# Antibody Fv design against an Aureobasidium cupin domain

The target is the Cupin 2 conserved barrel domain-containing protein from Aureobasidium.

Target sequence: MAPKSRKEAEAEVRGWGFSHVFTWTDRPNAHYPPHTHAGVTTHLVLKGSLTLTYPDDPDPRKEQCHVGDRFDVDANKCHEVWIGPEGCTYVIGE

Starting Fv, with heavy chain (HC) and light chain (LC) each numbered sequentially: VH: EVQLVESGGGLVQPGGSLRLSCAASGFTFTQGNIHWVRQAPGKGLEWVAVVTLTSGDTNYADSVKGRFTISADTSKNTAYLQMNSLRAEDTAVYYCSRNEKRYNYALIYWGQGTLVTVSS VL: DIQMTQSPSSLSASVGDRVTITCRASQDIDDDLAWYQQKPGKAPKLLIYSADDLYSGVPSRFSGSRSGTDFTLTISSLQPEDFATYYCQQFDPDRFRGTFGQGTKVEIK

A model of the two together, with the target as the first chain:
């Protein structure tokens, strides 16, 4: 399946109701230690992969996200992310 | 308030070495990237190097590759540029700078610069 | 490596003039272009990121646009404090390296 263009994906995320939308590319194996954001954020994967966990959940599990996957993080929800071995490009809405 | 302060510049002979420091404050040194950008007297800006704080990846401009090494010490909130085999054309003001994901790879914070003069 | 060809190298204009500066990328760089202003003896300041997004605190007379690999910085009504040198810059996230254009010096008549 052909990936969405950056512009198409950003338009899709704006259509979900997010006012600030941007695209970001992480290097292979980048690591974001446990952290929070003040508001709800959404993420739409365009290229590569990442692994997400919620370390403050009672039984935290790791979830893989691939091209086309969306994940939302609630306001002030602690989360941790590992970027896959090929890097990851994703659209963020906040 | 985010601040970047460069230090370590000075006069050095060709073939010599210097280490520049970029002391950072006002942000968490766990993500984002630190860049070095230089400007020779009377000339334009030249991107030199980057280190990512999330994985330790680096890259360099071809003009300095093999001679310069960028690094970061997260425990000291400091980035470094080790400059070896210096040449006259390396004479410049060296700026450290930072991008954050929200602004893509645009360089939003800059230090005041430190002057490196390579002269016999 | 991606070259950024910036033009003109310098220009003179009067207060109130509309000023246009261009950069051409040697290949497709999507919207991954920034514009900076630099005054003598000072570090550069970010004006525009992602080709057309205005950075916080930057006056609305500054704007950016893209047509293919051609990028434009526009100052809609030049002010005395806009006397400076302007640079475009791209950063390629795949190659993990960047380049600046050569700069445009804007002089107030």
């Amino acid at each position: 399946m052909a990936p969405k263009s950056r512009k198409e994906a950003e338009a899709e995320v704006r259509g979900w109701g997010f006012s600030h939308v941007f695209t970001w590319t992480d290097r292979p194996n980048a690591h974001y230690p446990p952290h929070t954001h003040a508001g709800v954020t959404t993420h739409l994967v365009l290229k590569g992969s990442l692994t997400l966990t919620y370390p403050d959940d009672p039984d935290p599990r790791k979830e893989q996200c691939h091209v086309g996957d969306r994940f939302d993080v609630d306001a002030n929800k602690c989360h941790e992310v590992w970027i896959g071995p090929e890097g990851c490009t994703y659209v963020i809405g906040e | 308030e985010v601040q970047l302060v460069e230090s370590g510049g000075g006069l050095v002979q060709p073939g010599g070495s210097l280490r520049l420091s970029c002391a950072a404050s006002g942000f968490t040194f766990t993500q984002g990237n630190i860049h070095w950008v230089r400007q020779a007297p009377g000339k334009g800006l030249e991107w030199v190097a980057v280190v990512t704080l999330t994985s330790g990846d680096t890259n360099y401009a071809d003009s300095v590759k093999g001679r310069f090494t960028i690094s970061a010490d997260t425990s000291k909130n400091t980035a470094y540029l080790q400059m070896n085999s210096l040449r006259a054309e390396d004479t410049a003001v060296y700026y450290c700078s930072r991008n954050e994901k929200r602004y893509n790879y645009a360089l939003i914070y800059w230090g005041q610069g430190t002057l490196v003069t390579v002269s016999s | 490596d991606i070259q950024m060809t910036q033009s003109p190298s310098s220009l003179s204009a009067s207060v109130g003039d509309r000023v246009t500066i261009t950069c051409r990328a040697s290949q497709d760089i999507d919207d991954d272009l920034a514009w900076y202003q630099q005054k003598p003896g000072k570090a550069p300041k970010l004006l525009i990121y992602s080709a057309d997004d205005l950075y916080s605190g930057v006056p609305s007379r500054f704007s950016g646009s893209r047509s293919g690999t051609d990028f434009t910085l526009t100052i809609s009504s030049l002010q005395p404090e806009d006397f400076a040198t302007y640079y475009c810059q791209q950063f390629d996230p795949d190659r993990f390296r960047g380049t600046f254009g050569q700069g445009t010096k804007v002089e107030i008549k």

All structures here are computed models, and the binding outcomes are predictions drawn from them, not measurements.

Trial 1. The complex with HC Lys101Tyr/LC Asp31Gln is predicted to be looser than with the starting design. HC Lys101, in CDR-H3, lies against target Phe22, Trp24, Tyr32 and Ile92 and hydrogen-bonds to target Tyr32 and Tyr90. Tyrosine keeps only the Phe22 and Trp24 contacts. In CDR-L1, neutral glutamine gives up the salt bridge to target Lys7. Either loss could contribute, and the starting design remains the current lead.

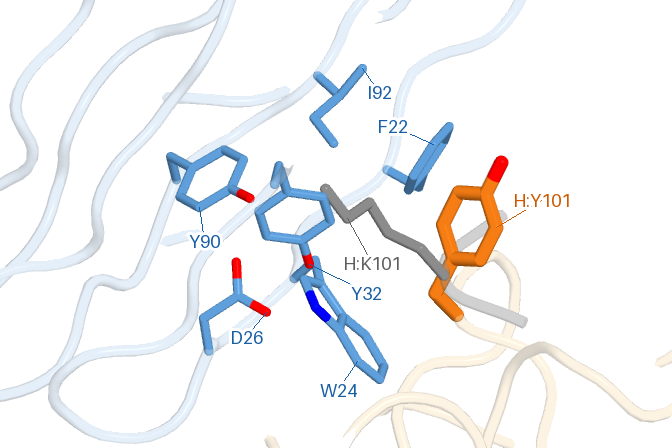
HC Lys101Tyr near target Phe22, Trp24, Tyr32 and Tyr90, with the old side chain gray, the new one orange and target residues blue. In every panel, a dashed line is a polar contact in that particular model; the description keeps to bonds found in a majority of the models.

Trial 2. With HC Gln31Gly/Asn33Trp, predicted binding goes up. In CDR-H1, Asn33 only grazes target Trp24, whereas tryptophan rests against it, plausibly burying more nonpolar surface. Glycine gives up most of the contact with target Tyr32, and HC Arg102 gains a backbone hydrogen bond to target His20. The tryptophan is the likelier contributor, but neither substitution is tested alone. This variant becomes the current lead.

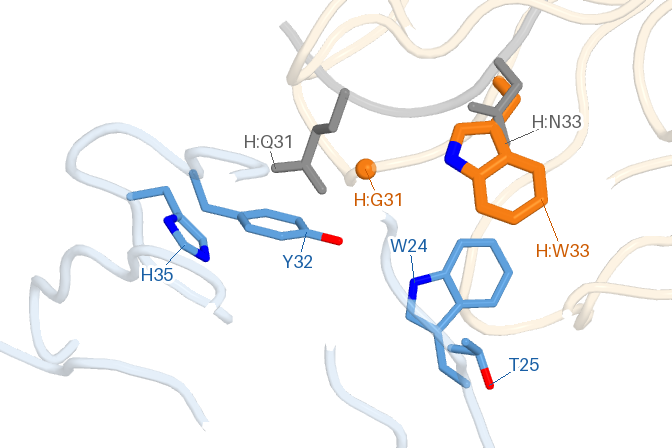
HC Gln31Gly/Asn33Trp with target Trp24 and Tyr32.

Trial 3. Carrying HC Thr54Asn/Lys101Ile, the binder is expected to bind about as well as the current lead, which stays. In CDR-H2, asparagine loses the packing of Thr54 on target Ala30, His31 and Tyr32 but keeps the backbone-to-backbone hydrogen bond with His31. Isoleucine cannot make the hydrogen bonds of HC Lys101, yet it fits against target Phe22, Trp24 and Tyr32. Nonpolar contact with these rings may make up the difference.

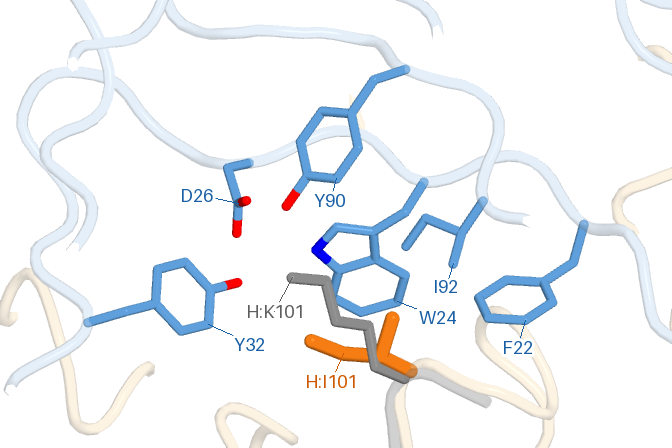
HC Lys101Ile with target Phe22, Trp24, Tyr32 and Tyr90.

Trial 4. The sequence containing HC Thr54Tyr/Asn99Ile is predicted to bind more loosely than the current lead and is dropped. HC Tyr54 reaches target Pro33 but loses the contacts with Ala30 through Tyr32, including the backbone hydrogen bond that asparagine preserved. The ring may be too bulky to let the backbones pair. In CDR-H3, Ile99 makes fuller contact with target Trp24 than Asn99 does, without rescuing the variant.

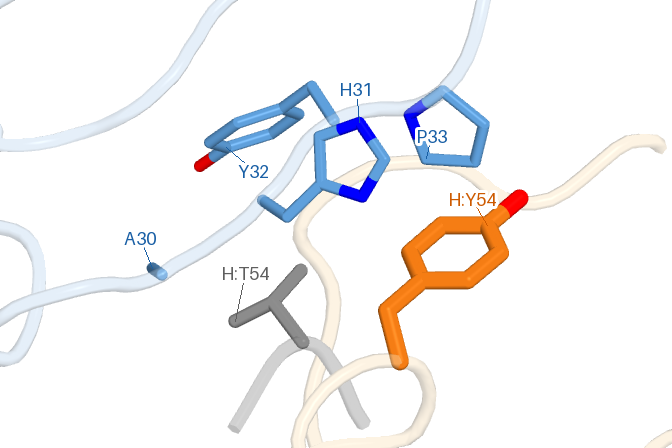
HC Thr54Tyr with target Ala30, His31, Tyr32 and Pro33.

Trial 5. Predicted affinity for the HC Ser55Arg/Tyr105Phe variant goes down, so the current lead stays. In CDR-H2, Ser55 sits lightly beside target Arg27 through Ala30. Arginine settles on target Asn29, and neighboring HC Thr54 loses its backbone bond to target His31. In CDR-H3, phenylalanine keeps the contact with target Trp24 but lacks the hydroxyl that bonds to the backbone of target Thr25. Both lost bonds may matter.

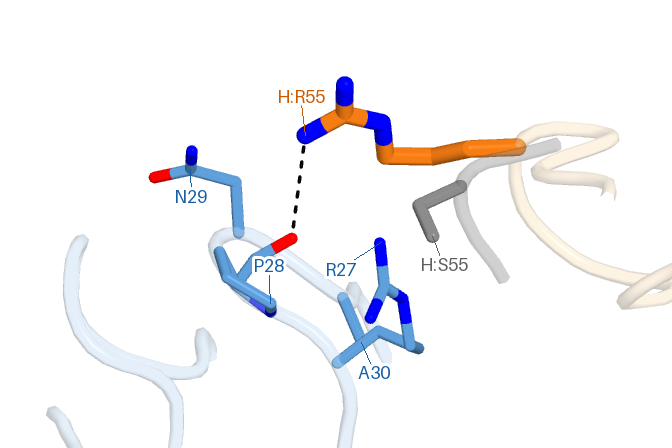
HC Ser55Arg with target Arg27, Pro28, Asn29 and Ala30.

Trial 6. The complex with HC Thr52Ser/LC Arg95Ser is likely tighter in the model, and this variant becomes the current lead. HC Thr52, in CDR-H2, only brushes target Arg27, and the serine makes no stable contact. LC position 95, in CDR-L3, has none before or after. HC Lys101 regains packing on target Tyr32, but the contacts at the substituted positions do not explain the gain.

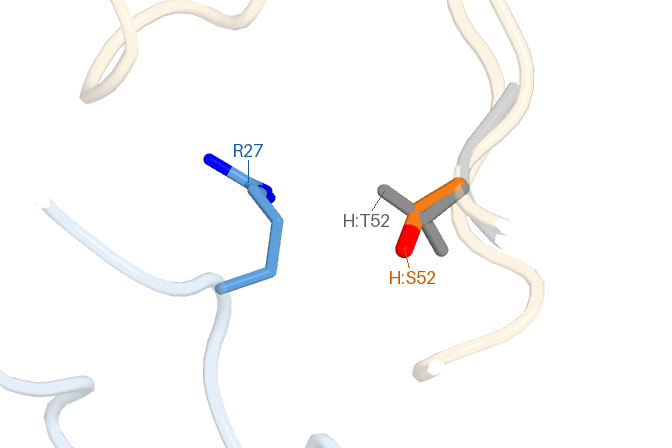
HC Thr52Ser with target Arg27.

Trial 7. Predicted binding falls with HC Arg102Asn, and the current lead is kept. Asparagine retains the backbone hydrogen bond to target His20 and the contact with Phe22. It loses the packing on His20 and the salt bridge to target Glu94. As the only substitution, it suggests that this CDR-H3 position benefits from arginine's reach and positive charge.

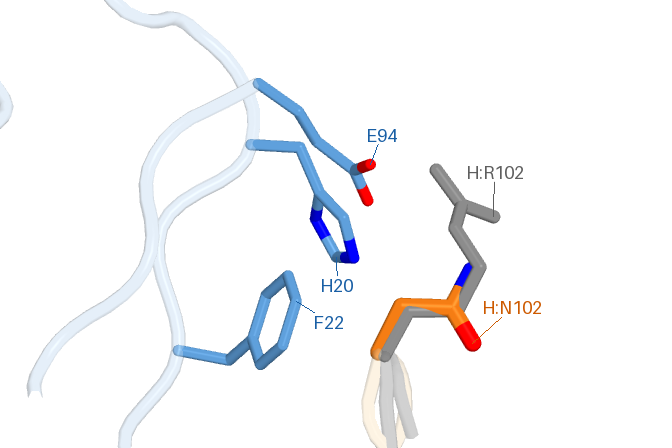
HC Arg102Asn with target His20, Phe22 and Glu94.

Trial 8. Carrying LC Asp31Tyr/Tyr49Phe, the binder is modeled to bind like the current lead and does not replace it. LC Asp31 by now only skims target Arg6, while tyrosine leans on target Lys7. LC Asp52 also gains a salt bridge to Lys7. At framework position 49, phenylalanine loses tyrosine's contact with target His20. These changes may be individually small or may cancel.

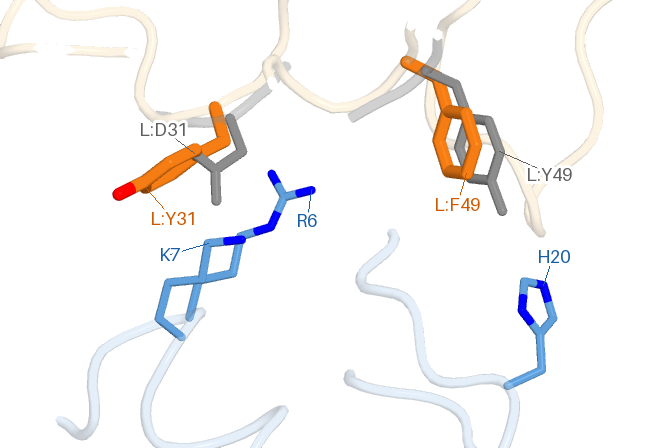
LC Asp31Tyr/Tyr49Phe with target Arg6, Lys7 and His20.

Trial 9. The sequence containing LC Asp32Thr/Tyr49Phe is predicted to bind far more loosely than the current lead and is dropped. In CDR-L1, threonine cannot keep the salt bridge from Asp32 to target Arg6, and LC Asp31 takes up that pairing without rescuing the variant. The contact with target His20 again disappears at LC position 49, and CDR-H3 loses hydrogen bonds to target His20 and Thr23. Since Tyr49Phe was tolerated in trial 8, albeit with another partner, Asp32Thr is the likelier cause.

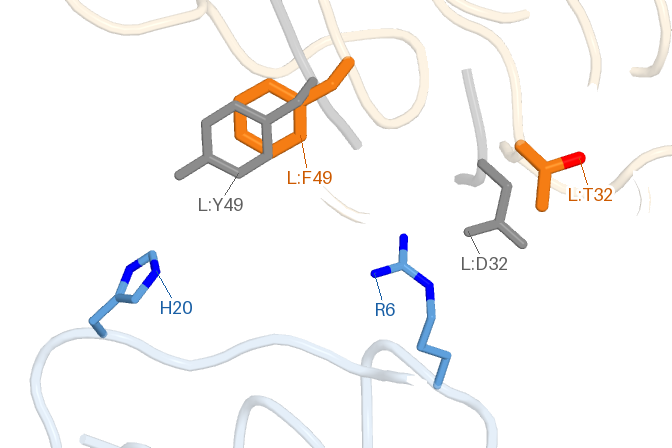
LC Asp32Thr/Tyr49Phe with target Arg6 and His20.

Trial 10. Predicted affinity for the HC Ser55Ile/Asp57Thr variant drops sharply, leaving the current lead in place. In CDR-H2, Asp57 lies against target Arg27 and forms a salt bridge with it, whereas neutral threonine hardly reaches it. HC Ile55 adds target Asn29 to serine's Ala30 contact, but HC Thr54 again loses its backbone bond to target His31. Lost charge pairing and a crowded loop may both contribute.

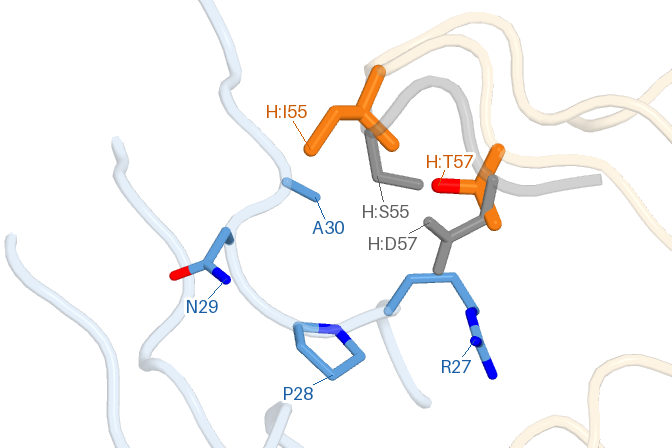
HC Ser55Ile/Asp57Thr with target Arg27, Asn29 and Ala30.

Trial 11. The complex with HC Asn104Pro is predicted to be tighter, making this variant the current lead. In CDR-H3, Asn104 hydrogen-bonds to the backbone of target Thr23. Proline trades that bond for packing against target Phe22 and Trp24, and HC Lys101 loses its hydrogen bond to target Tyr32. Proline's nonpolar ring probably suits the aromatic surface, and it may also stiffen the loop.

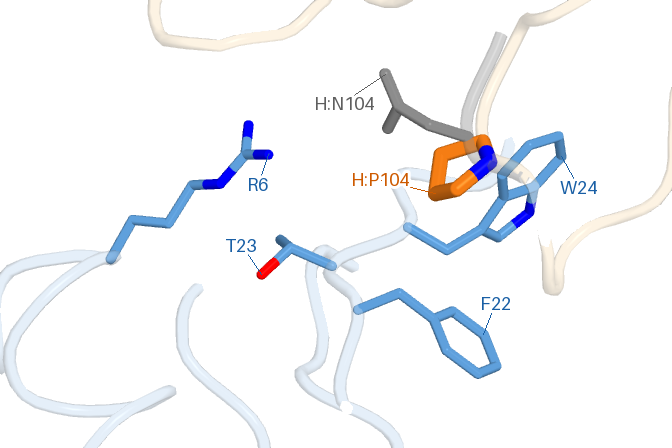
HC Asn104Pro with target Phe22, Thr23 and Trp24.

Trial 12. With LC Tyr49Thr, predicted binding falls steeply, and the current lead stays. Threonine loses the contact with target His20, but so did phenylalanine in trial 8, with no net cost. Here HC Lys101 also shifts from target Trp24 and Tyr32 toward Phe22 and Glu94. An aromatic ring at this framework position may therefore help hold CDR-H3 in place.

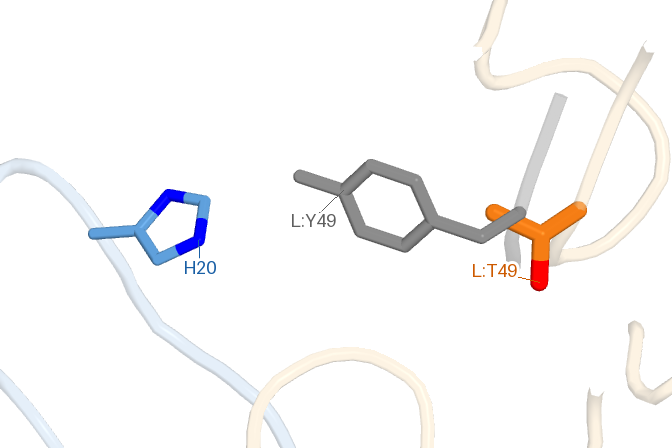
LC Tyr49Thr with target His20.

Trial 13. Carrying HC Ser55Thr/LC Phe96His, the binder is expected to bind far worse than the current lead, which is retained. HC Thr55 still touches target Ala30. In CDR-L3, histidine keeps phenylalanine's contact with target Arg27 and adds Trp24. However, HC Thr54 loses its packing on target Ala30 and His31 and its backbone bond, as in the other Ser55 variants. Even an added methyl group may disturb CDR-H2, though the more polar histidine could share the cost.

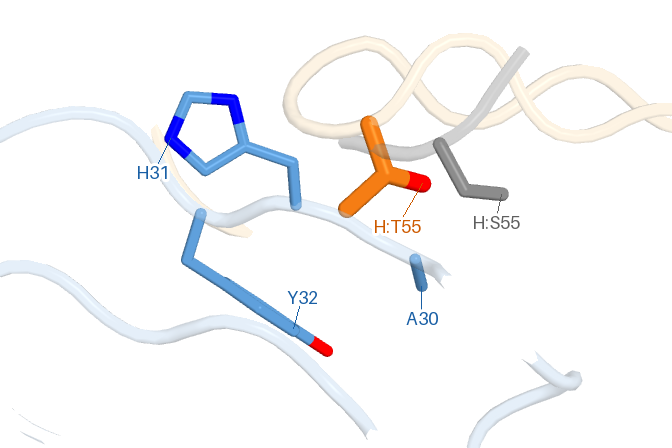
HC Ser55Thr with target Ala30, His31 and Tyr32, the old binder laid onto the new pose.

Trial 14. The sequence containing HC Ser52Phe/LC Asp31Asn is predicted to bind more loosely than the current lead and is set aside. HC Ser52 is only just in reach of target Arg27, while phenylalanine presses on target Ala30 and Tyr32. The backbone pairing of HC Thr54 with target His31 gives way to other hydrogen bonds from HC Thr54 and Ser55. LC position 31 stays marginal to target Arg6, so the rearranged CDR-H2 is the more plausible cause.

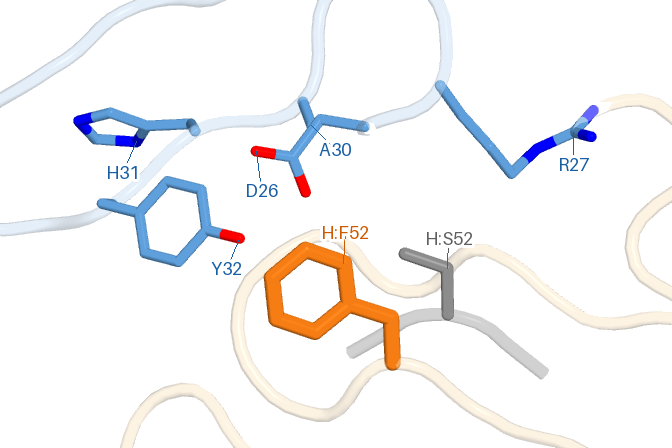
HC Ser52Phe with target Arg27, Ala30, His31 and Tyr32.

Trial 15. Predicted affinity for the HC Lys101Gly/LC Asp32Asn variant goes down by a large margin, and the current lead stands. Glycine removes the side chain that rests on target Trp24, Tyr32 and Tyr90 and hydrogen-bonds to Tyr90. Asparagine resembles LC Asp32 in shape but lacks its charge, and the salt bridge to target Arg6 disappears. The two effects cannot be separated.

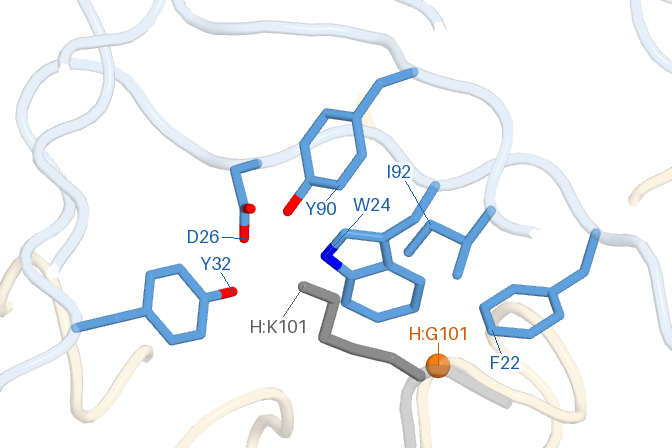
HC Lys101Gly with target Trp24, Tyr32 and Tyr90.

The best design is the lead from trial 11, carrying HC Gln31Gly/Asn33Trp/Thr52Ser/Asn104Pro and LC Arg95Ser. It is predicted to bind far better than the starting design, and its interface is modeled with confidence.

Final sequence: VH: EVQLVESGGGLVQPGGSLRLSCAASGFTFTGGWIHWVRQAPGKGLEWVAVVSLTSGDTNYADSVKGRFTISADTSKNTAYLQMNSLRAEDTAVYYCSRNEKRYPYALIYWGQGTLVTVSS VL: DIQMTQSPSSLSASVGDRVTITCRASQDIDDDLAWYQQKPGKAPKLLIYSADDLYSGVPSRFSGSRSGTDFTLTISSLQPEDFATYYCQQFDPDSFRGTFGQGTKVEIK

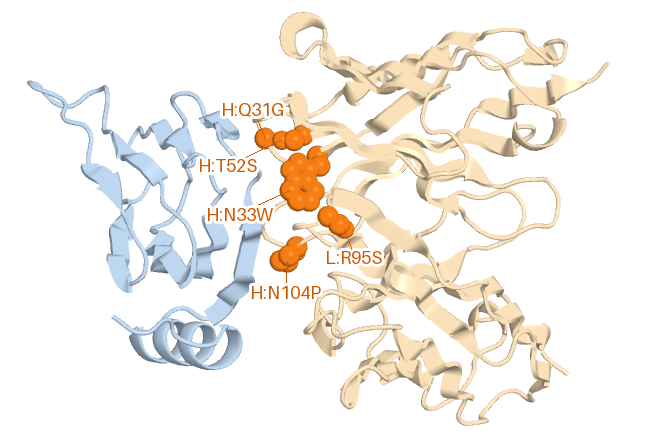
The whole final complex, with the target pale blue, the binder pale orange and side chains that differ from the start as orange spheres.

The predictions favor a binder that covers the target's aromatic strand surface around Phe22 and Trp24 with nonpolar groups, here HC Trp33, Pro104 and Tyr105, whose hydroxyl also reaches the target backbone. HC position 101 appears to want a side chain that also meets target Tyr32, as lysine and isoleucine do. Variants with tyrosine or glycine there fare worse.

Around that surface, the models favor complementary charges: LC Asp32 for target Arg6, HC Asp57 for target Arg27 and HC Arg102 for target Glu94. Every variant that neutralizes one of these has lower predicted affinity, although only Arg102 is tested alone. LC position 31 seems more forgiving.

The predictions also favor a compact CDR-H2, with serine at HC positions 52 and 55 and threonine or asparagine at 54, preserving the backbone pairing with target His31. They argue against adding bulk to that loop, even when it brings new contacts, and against giving up the aromatic ring at LC position 49.